Recognition of the KH-like domain of GTPase Der by a nanobody

The target, the KH-like domain of GTPase Der from Marinobacter nauticus: SKWPTNRLTAILQDAVAQHQPPMVHGRRIKLRYAHQGGSNPPVVVVHGNQVDSLPGAYKRYLENTFRKVLKVVGAPIRFEFKSGE

The starting nanobody: EVQLVESGGGVVQPGGSLRLSCAASGSTVGTLMTAWYRQAPGKQRELVALILRSGVTDSADSVKGRFTISRVNAKDTVYLQMNSLRPEDTALYYCYMLKIRGLGQFDYWGQGTLVTVSS

The predicted pose of the binder on its target:
Amino acid sequence: SKWPTNRLTAILQDAVAQHQPPMVHGRRIKLRYAHQGGSNPPVVVVHGNQVDSLPGAYKRYLENTFRKVLKVVGAPIRFEFKSGE
Amino acid sequence: EVQLVESGGGVVQPGGSLRLSCAASGSTVGTLMTAWYRQAPGKQRELVALILRSGVTDSADSVKGRFTISRVNAKDTVYLQMNSLRPEDTALYYCYMLKIRGLGQFDYWGQGTLVTVSS
């Protein structure tokens, strides 16, 4: 499947608005956008700052949200979290 | 428990229009991410359009410019306006809503409403 960047980013932004990422070292982790990074298997890449500091539970929250909205139940979707601009 | 009932499907000629409705009970529709999916015979279910809690919308490339998703919170109803219908739009259309509480996700599906586009 192919998913456009604006759709993936909209899903990410909705998830963040409902449940904000935590503060780490006095700064809130910011998740900026998401895009597809591959297709066999599909990869959802999430960009932000301080993503190495995201708790595992928060990563799972995002991943499960994407799995439900993208309707890939039981199929592998890989997720990558990248820090930077 | 959230329950979803779709209506508005039917048989139309190519170029025609239909408006699908999805009535929700058990939650306010404005607190849910809502989408329409469709499944044609022999095909996988696919996303048609979504509307986020914020009101931001998106739709599949195959329906962009022809289908519009909207929400009327006072009626707890989400709509799909389908214009310029084509035979390839023939499918069973499903309403989907996603409720998030804490770190949990709960999804809800309607039963589907059939849209047939034929001469």
């Amino acid at each position: 499947s192919k998913w456009p960047t604006n759709r993936l980013t909209a899903i990410l932004q909705d998830a963040v608005a409902q449940h904000q990422p935590p503060m780490v070292h006095g700064r809130r982790i910011k998740l900026r956008y998401a895009h597809q990074g591959g297709s066999n298997p599909p990869v959802v890449v999430v960009h932000g700052n301080q993503v190495d500091s995201l708790p595992g539970a928060y990563k799972r929250y995002l991943e499960n949200t994407f799995r439900k909205v993208l309707k890939v139940v039981g199929a592998p979707i890989r997720f990558e979290f990248k820090s930077g601009e | 428990e959230v329950q979803l009932v779709e209506s508005g499907g039917g048989v139309v000629q190519p170029g025609g229009s239909l408006r699908l409705s999805c009535a929700a009970s058990g939650s306010t529709v404005g607190t849910l991410m809502t989408a329409w999916y469709r499944q044609a015979p022999g095909k996988q279910r696919e996303l048609v359009a979504l509307i986020l809690r914020s009101g931001v919308t998106d739709s599949a490339d195959s329906v962009k410019g022809r289908f519009t998703i909207s929400r009327v919170n006072a009626k707890d109803t989400v709509y799909l306006q389908m214009n310029s219908l084509r035979p390839e739009d023939t499918a069973l259309y499903y309403c989907y809503m996603l409720k998030i509480r804490g770190l949990g996700q709960f999804d809800y599906w309607g039963q589907g409403t059939l849209v047939t586009v034929s001469s």

The site was mostly helical and drew on two stretches of the target, Arg7 to His19 and Ala57 to Lys71. The nanobody's CDR2 loop faced the first, while CDR3 lay along the second and reached across to target Gln18 and His19. CDR1 and the framework added contacts with target Arg7, Val69 and Lys71. Numbering is sequential along each chain and follows no antibody scheme.

All structures and binding effects were computed, not measured. Each design was made from the working design, the best so far, and compared with it.

1. L103Q was predicted to bind worse than the starting nanobody. In CDR3, Leu103 had rested against target His19, Ala57 and Tyr61. Glutamine hydrogen-bonded to His19 but gave up the other partners, suggesting that nonpolar coverage of this patch was worth more than a polar bond.

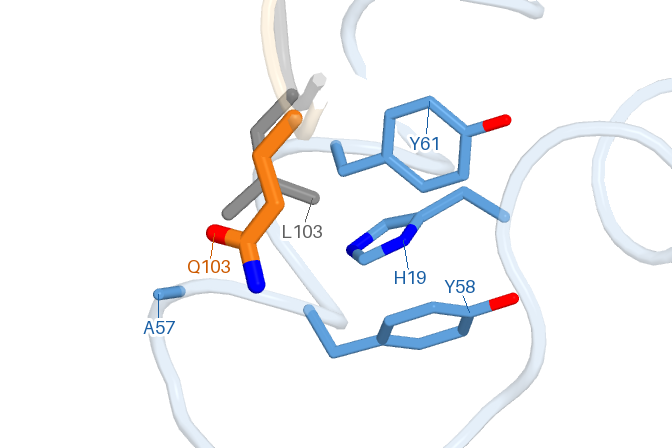
L103Q beside target His19, Ala57 and Tyr61, with the old side chain gray, the new one orange and target residues blue. Dashes in these pictures mark polar contacts in a single prediction; the text goes by what most predictions agree on, which may be fewer bonds.

2. With S54Y + Y96F + G102A, predicted binding was weaker. The new CDR2 tyrosine reached target Ala17, while the two mutated CDR3 positions made little contact before or after. Elsewhere, binder Leu50, Leu98 and Leu103 lost their packing with target Arg7, Lys68 and Ala57, respectively, which may have outweighed the gain.

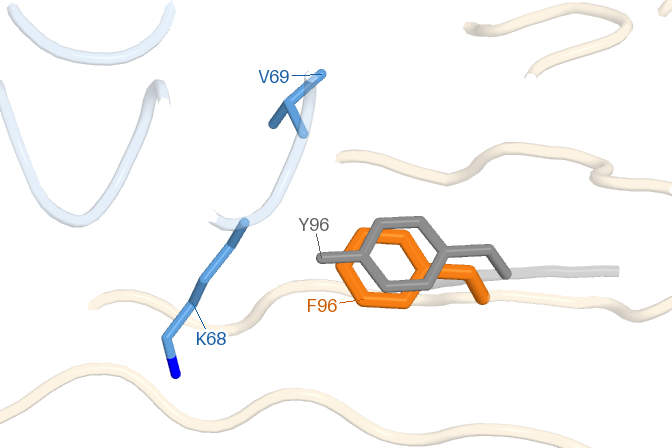
Y96F near target Lys68 and Val69.

3. D58G + S59L + G102S was predicted to bind far worse, and the nanobody could not be placed reliably. Glycine removed the carboxylate with which Asp58 in CDR2 had formed a salt bridge to target Arg7. Both other positions had only grazed the target, so the lost charge pair was a plausible cause, though it was not tested alone.

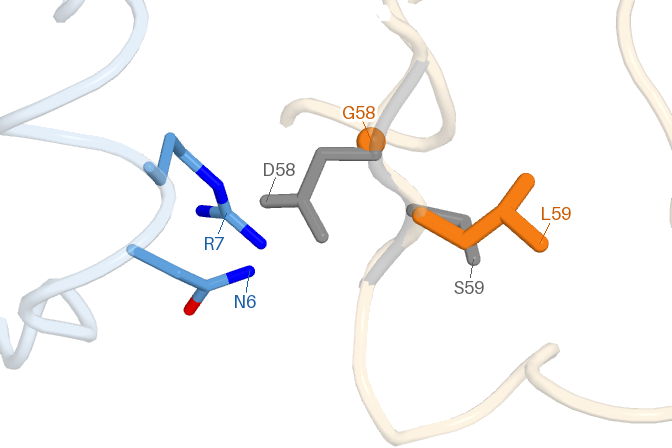
D58G + S59L laid onto the earlier design's pose, near target Asn6 and Arg7.

4. Predicted binding was much weaker for L52K + L98N + L103A, which gave no dependable complex. The three binder leucines had covered target Ala10 and Asp14, Lys68, and the patch around Tyr61, respectively. Charged, polar and small replacements probably stripped away too much nonpolar surface.

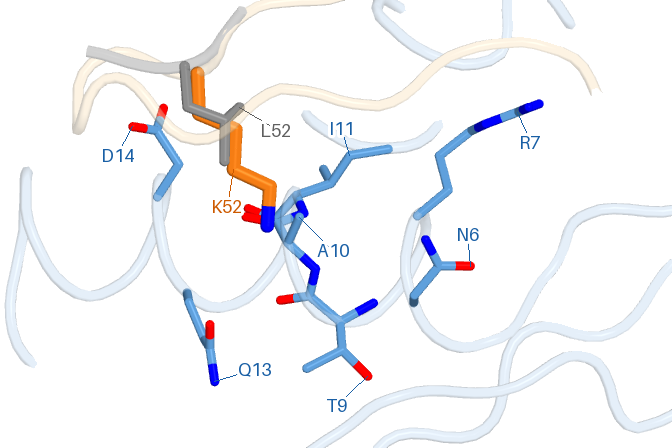
L52K superimposed on the earlier design's pose, with target Arg7, Ala10, Ile11 and Asp14.

5. L98G alone made predicted binding far weaker. Leu98 in CDR3 had lain against target Lys68, whose long side chain offers a hydrocarbon surface as well as a charge. With glycine, no convincing binding mode emerged, perhaps because that packing was gone or because the loop became more flexible.

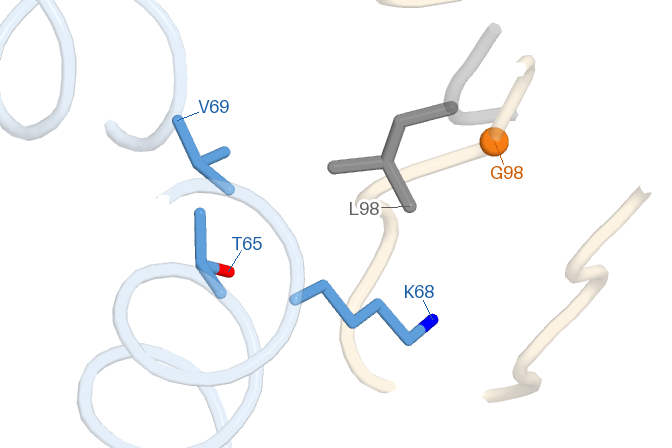
L98G with target Thr65, Lys68 and Val69.

6. The L103R design was predicted to bind worse. Arginine only brushed target His19, Ala57 and Tyr61, where leucine had fitted closely, although binder Gln105 gained a hydrogen bond to the backbone of target Thr65. Like glutamine, this polar side chain seemed poorly matched to the patch.

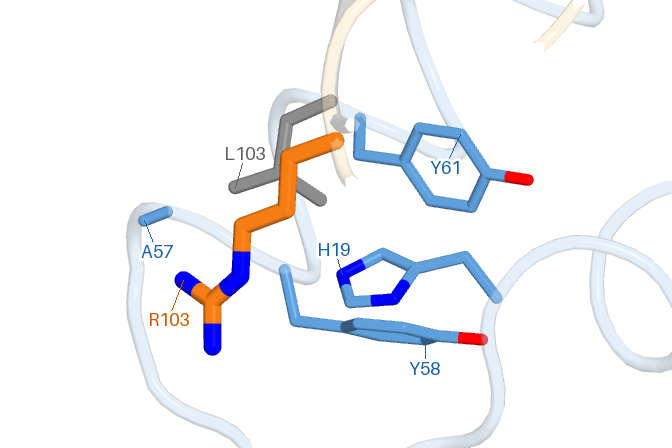
L103R facing target His19, Ala57 and Tyr61.

7. L52Y + I100L + Q105T gave much weaker predicted binding and an uncertain placement. Binder Ile100 had contacted target Gln18 and Tyr61. Binder Gln105 had stretched along target Asn64, Thr65 and Lys68, hydrogen-bonding to Thr65 and the Tyr61 backbone. Threonine may have been too short for this role, but the added bulk at 52 or the altered branching at 100 could also have mattered.

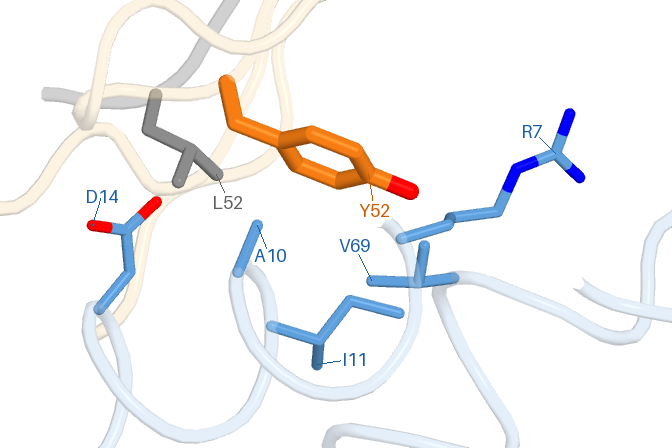
L52Y among target Arg7, Ala10, Ile11, Asp14 and Val69.

8. For L50R + Y96W + I100W, predicted binding was weaker. Both tryptophans found partners: Trp96 met target Lys71, and Trp100 kept the isoleucine's contacts while hydrogen-bonding to target Tyr61. In CDR2, Arg50 bonded to the backbone of target Val69, which framework Tyr37 ceased to do. It also put a positive charge near target Arg7, where leucine had packed, so repulsion may have offset the gains.

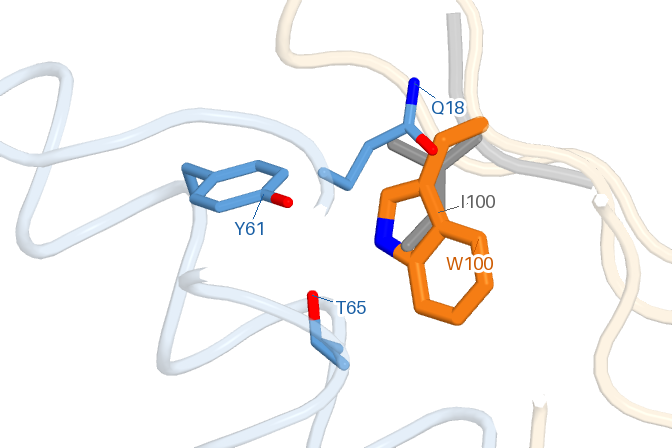
I100W beside target Gln18, Tyr61 and Thr65.

9. Y96W + L98G + I100L was predicted to bind much worse. These CDR3 mutations left no trustworthy structure from which to read contacts. Removing the leucine that lay against target Lys68 had done similar harm in design 5, so little could be learned about the other two mutations.

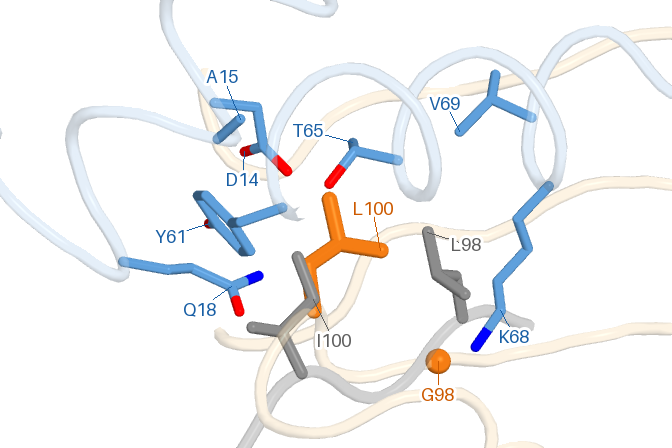
L98G + I100L with target Gln18, Tyr61, Thr65 and Lys68.

10. L32I was predicted to bind better and became the working design. In CDR1, Leu32 had made no consistent contact, whereas isoleucine settled against target Asp14 and Gln18. Branching closer to the backbone may have presented the same nonpolar bulk at a more suitable angle. Around target Arg7, binder Asp58 gained packing as Leu47 and Leu50 lost it, and binder Tyr37 lost its hydrogen bond to target Val69.

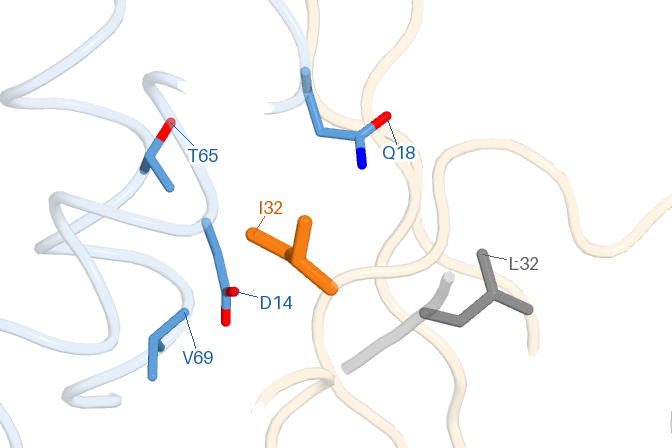
L32I near target Asp14 and Gln18, with the earlier binder laid onto the variant's pose.

11. Adding M33Y weakened predicted binding. The CDR1 tyrosine kept methionine's contact with target Val69 and hydrogen-bonded to the backbone of target Lys68, while binder Gly30 and Leu52 also gained contacts. However, binder Ile32 parted from target Gln18, and binder Tyr37 from target Lys71, suggesting that the ring was accommodated at its neighbors' expense.

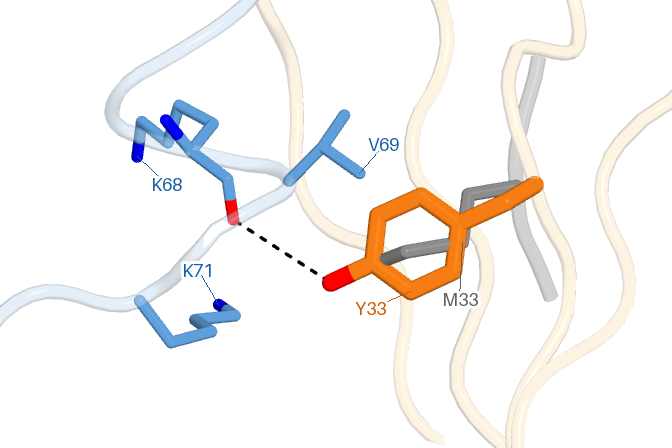
M33Y next to target Lys68, Val69 and Lys71.

12. L52G + R53K + Q105S was predicted to bind far worse. In CDR2, position 52 stayed marginal, and Lys53 engaged target Asp14 more closely than arginine had. Binder Ser105 touched and hydrogen-bonded to target Lys68 but lost glutamine's links to Tyr61, Asn64 and Thr65. Its shorter reach was the likeliest explanation.

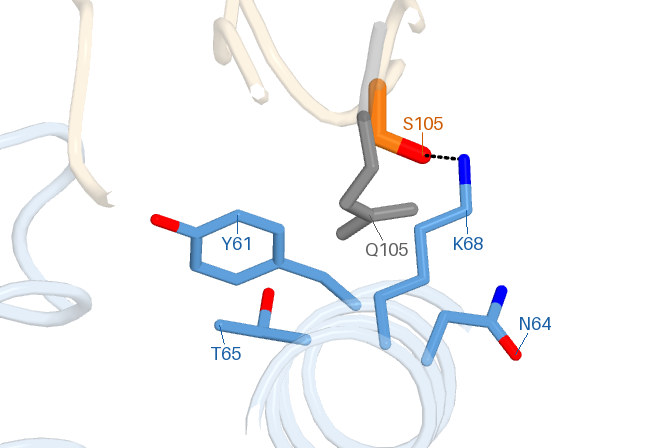
Q105S with target Tyr61, Asn64, Thr65 and Lys68.

13. Weaker predicted binding followed L52F + R53H + G102N. Binder Phe52 nestled among target Arg7, Ala10, Ile11 and Val69, which leucine had only skimmed. The backbone of binder His53 bonded to target Asp14, and binder Tyr96 engaged target Lys71. In CDR3, Asn102 made no lasting contact and Leu103 left target Ala57. With so much gained, the contacts did not readily explain the result.

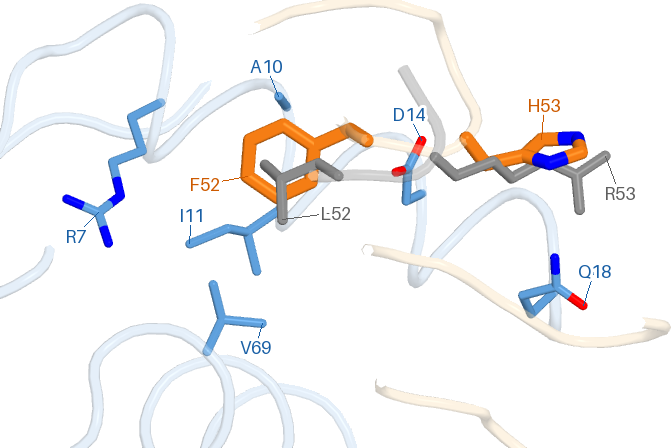
L52F + R53H near target Arg7, Ala10, Ile11, Asp14 and Val69.

14. The L52M + Y96W + Q105R design was predicted to bind much worse, with no well-defined orientation on the target. Of the replaced residues, only Gln105 had been closely engaged. Arginine there might have disrupted the hydrogen bonds and repelled target Lys68, though its effect was not isolated.

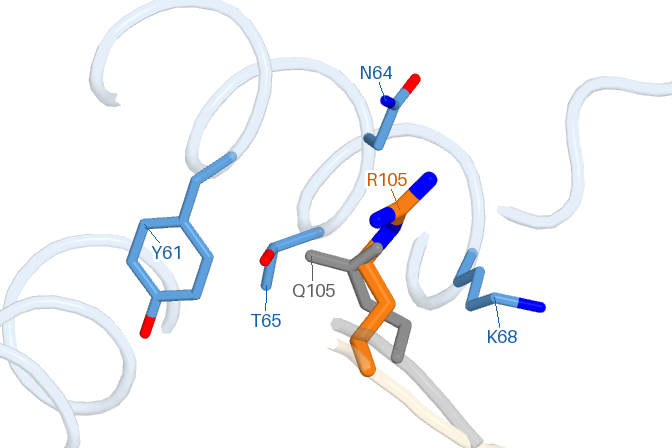
Q105R beside target Tyr61, Asn64, Thr65 and Lys68.

15. G30L + D58Q + Q105A left predicted binding far weaker. In CDR1, Leu30 gained contact with target Gln18 as Ile32 lost it. Binder Gln58 offered target Arg7 a hydrogen bond in place of the salt bridge, and Ala105 made only a backbone hydrogen bond to target Lys68. Weakening either polar anchor could have contributed.

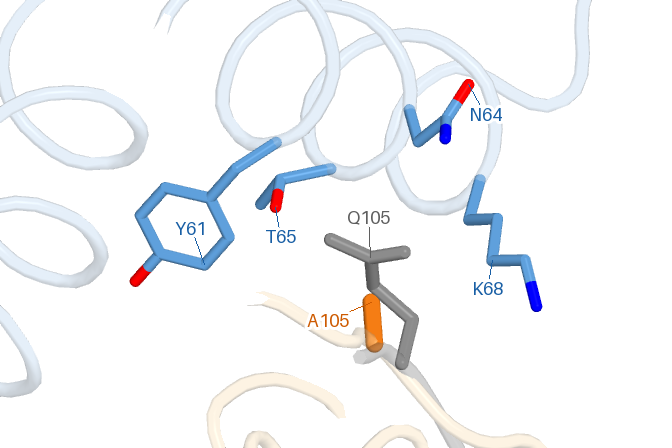
Q105A facing target Tyr61, Asn64, Thr65 and Lys68.

16. Q105P by itself was predicted to bind far worse. Proline still touched target Asn64 and Lys68 but could not supply the hydrogen bonds to Thr65 and the Tyr61 backbone. This supported a central role for the glutamine amide, although proline may also have distorted CDR3.

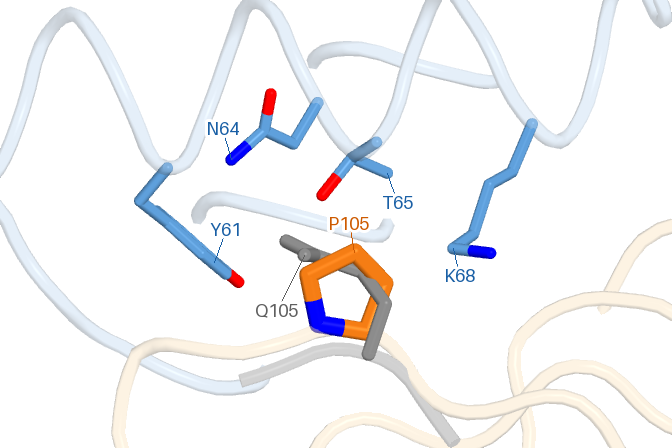
Q105P near target Tyr61, Asn64, Thr65 and Lys68.

17. With T34R + R53L + D107E, predicted binding was stronger, and all three mutations joined L32I in the working design. In CDR3, Asp107 had paired with target Lys68. Glutamate, one methylene longer, packed against that lysine and formed salt bridges with it and Lys71, which binder Tyr96 now touched too. Binder Leu53 lay against target Asp14 and bonded to it through the backbone, where arginine had made only glancing contact. Position 34 in CDR1 had no steady partner before or after. The contacts pointed to positions 53 and 107, but no mutation could be credited individually.

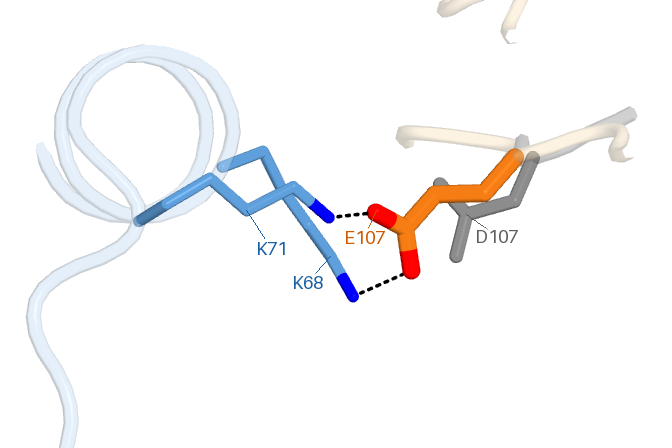
D107E with target Lys68 and Lys71.

18. L52W + L53R + L103F was predicted to bind much worse. Trp52 extended leucine's contact with target Ala10 to Arg7 and Ile11, but binder Val56 lost touch with Ala10, and the restored Arg53 loosened from target Asp14. Binder Phe103 exchanged target Ala57 for Tyr58 while keeping His19 and Tyr61. The larger side chains may have disturbed the surrounding fit.

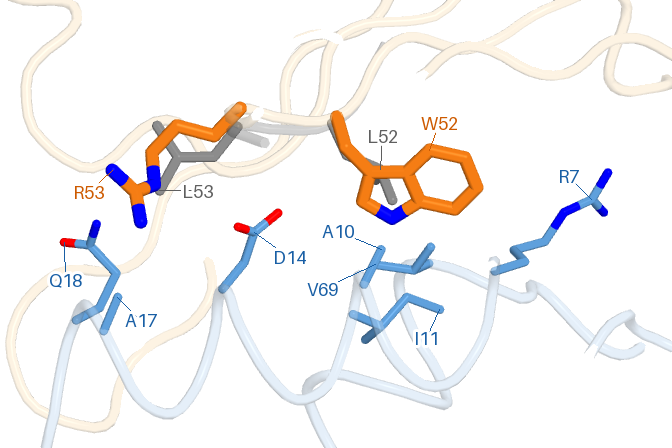
L52W + L53R among target Arg7, Ala10, Ile11, Asp14 and Gln18.

The best design overall was design 17, which carried L32I + T34R + R53L + D107E. Its interface was modelled with confidence, and it was predicted to bind far better than the starting nanobody.

Its sequence: EVQLVESGGGVVQPGGSLRLSCAASGSTVGTIMRAWYRQAPGKQRELVALILLSGVTDSADSVKGRFTISRVNAKDTVYLQMNSLRPEDTALYYCYMLKIRGLGQFEYWGQGTLVTVSS

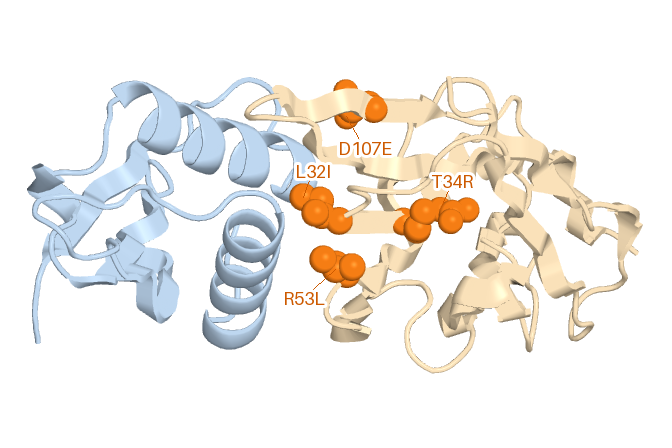
The whole final complex, with the target pale blue, the binder pale orange and the side chains that differ from the start as orange spheres.

The predictions favored a binder anchored by CDR3. Single mutations gave the clearest support to glutamine at 105, hydrogen-bonding to target Tyr61 and Thr65, to leucine at 98 against target Lys68, and to leucine at 103 over target His19, Ala57 and Tyr61. In CDR1, they favored isoleucine at 32 beside target Asp14 and Gln18, and methionine over tyrosine at 33. Less directly, combined mutations favored aspartate at 58 opposite target Arg7, glutamate at 107 reaching target Lys68 and Lys71, and leucine at 53 against target Asp14.

The predictions argued against replacing binder Gln105, removing the side chain at 98 or making 103 polar, and more tentatively against a positive charge near target Arg7. Every design that introduced a new aromatic side chain was predicted to bind worse, often despite added contacts, so well-fitted aliphatic groups and matched polar partners appeared to suit this surface better than extra bulk.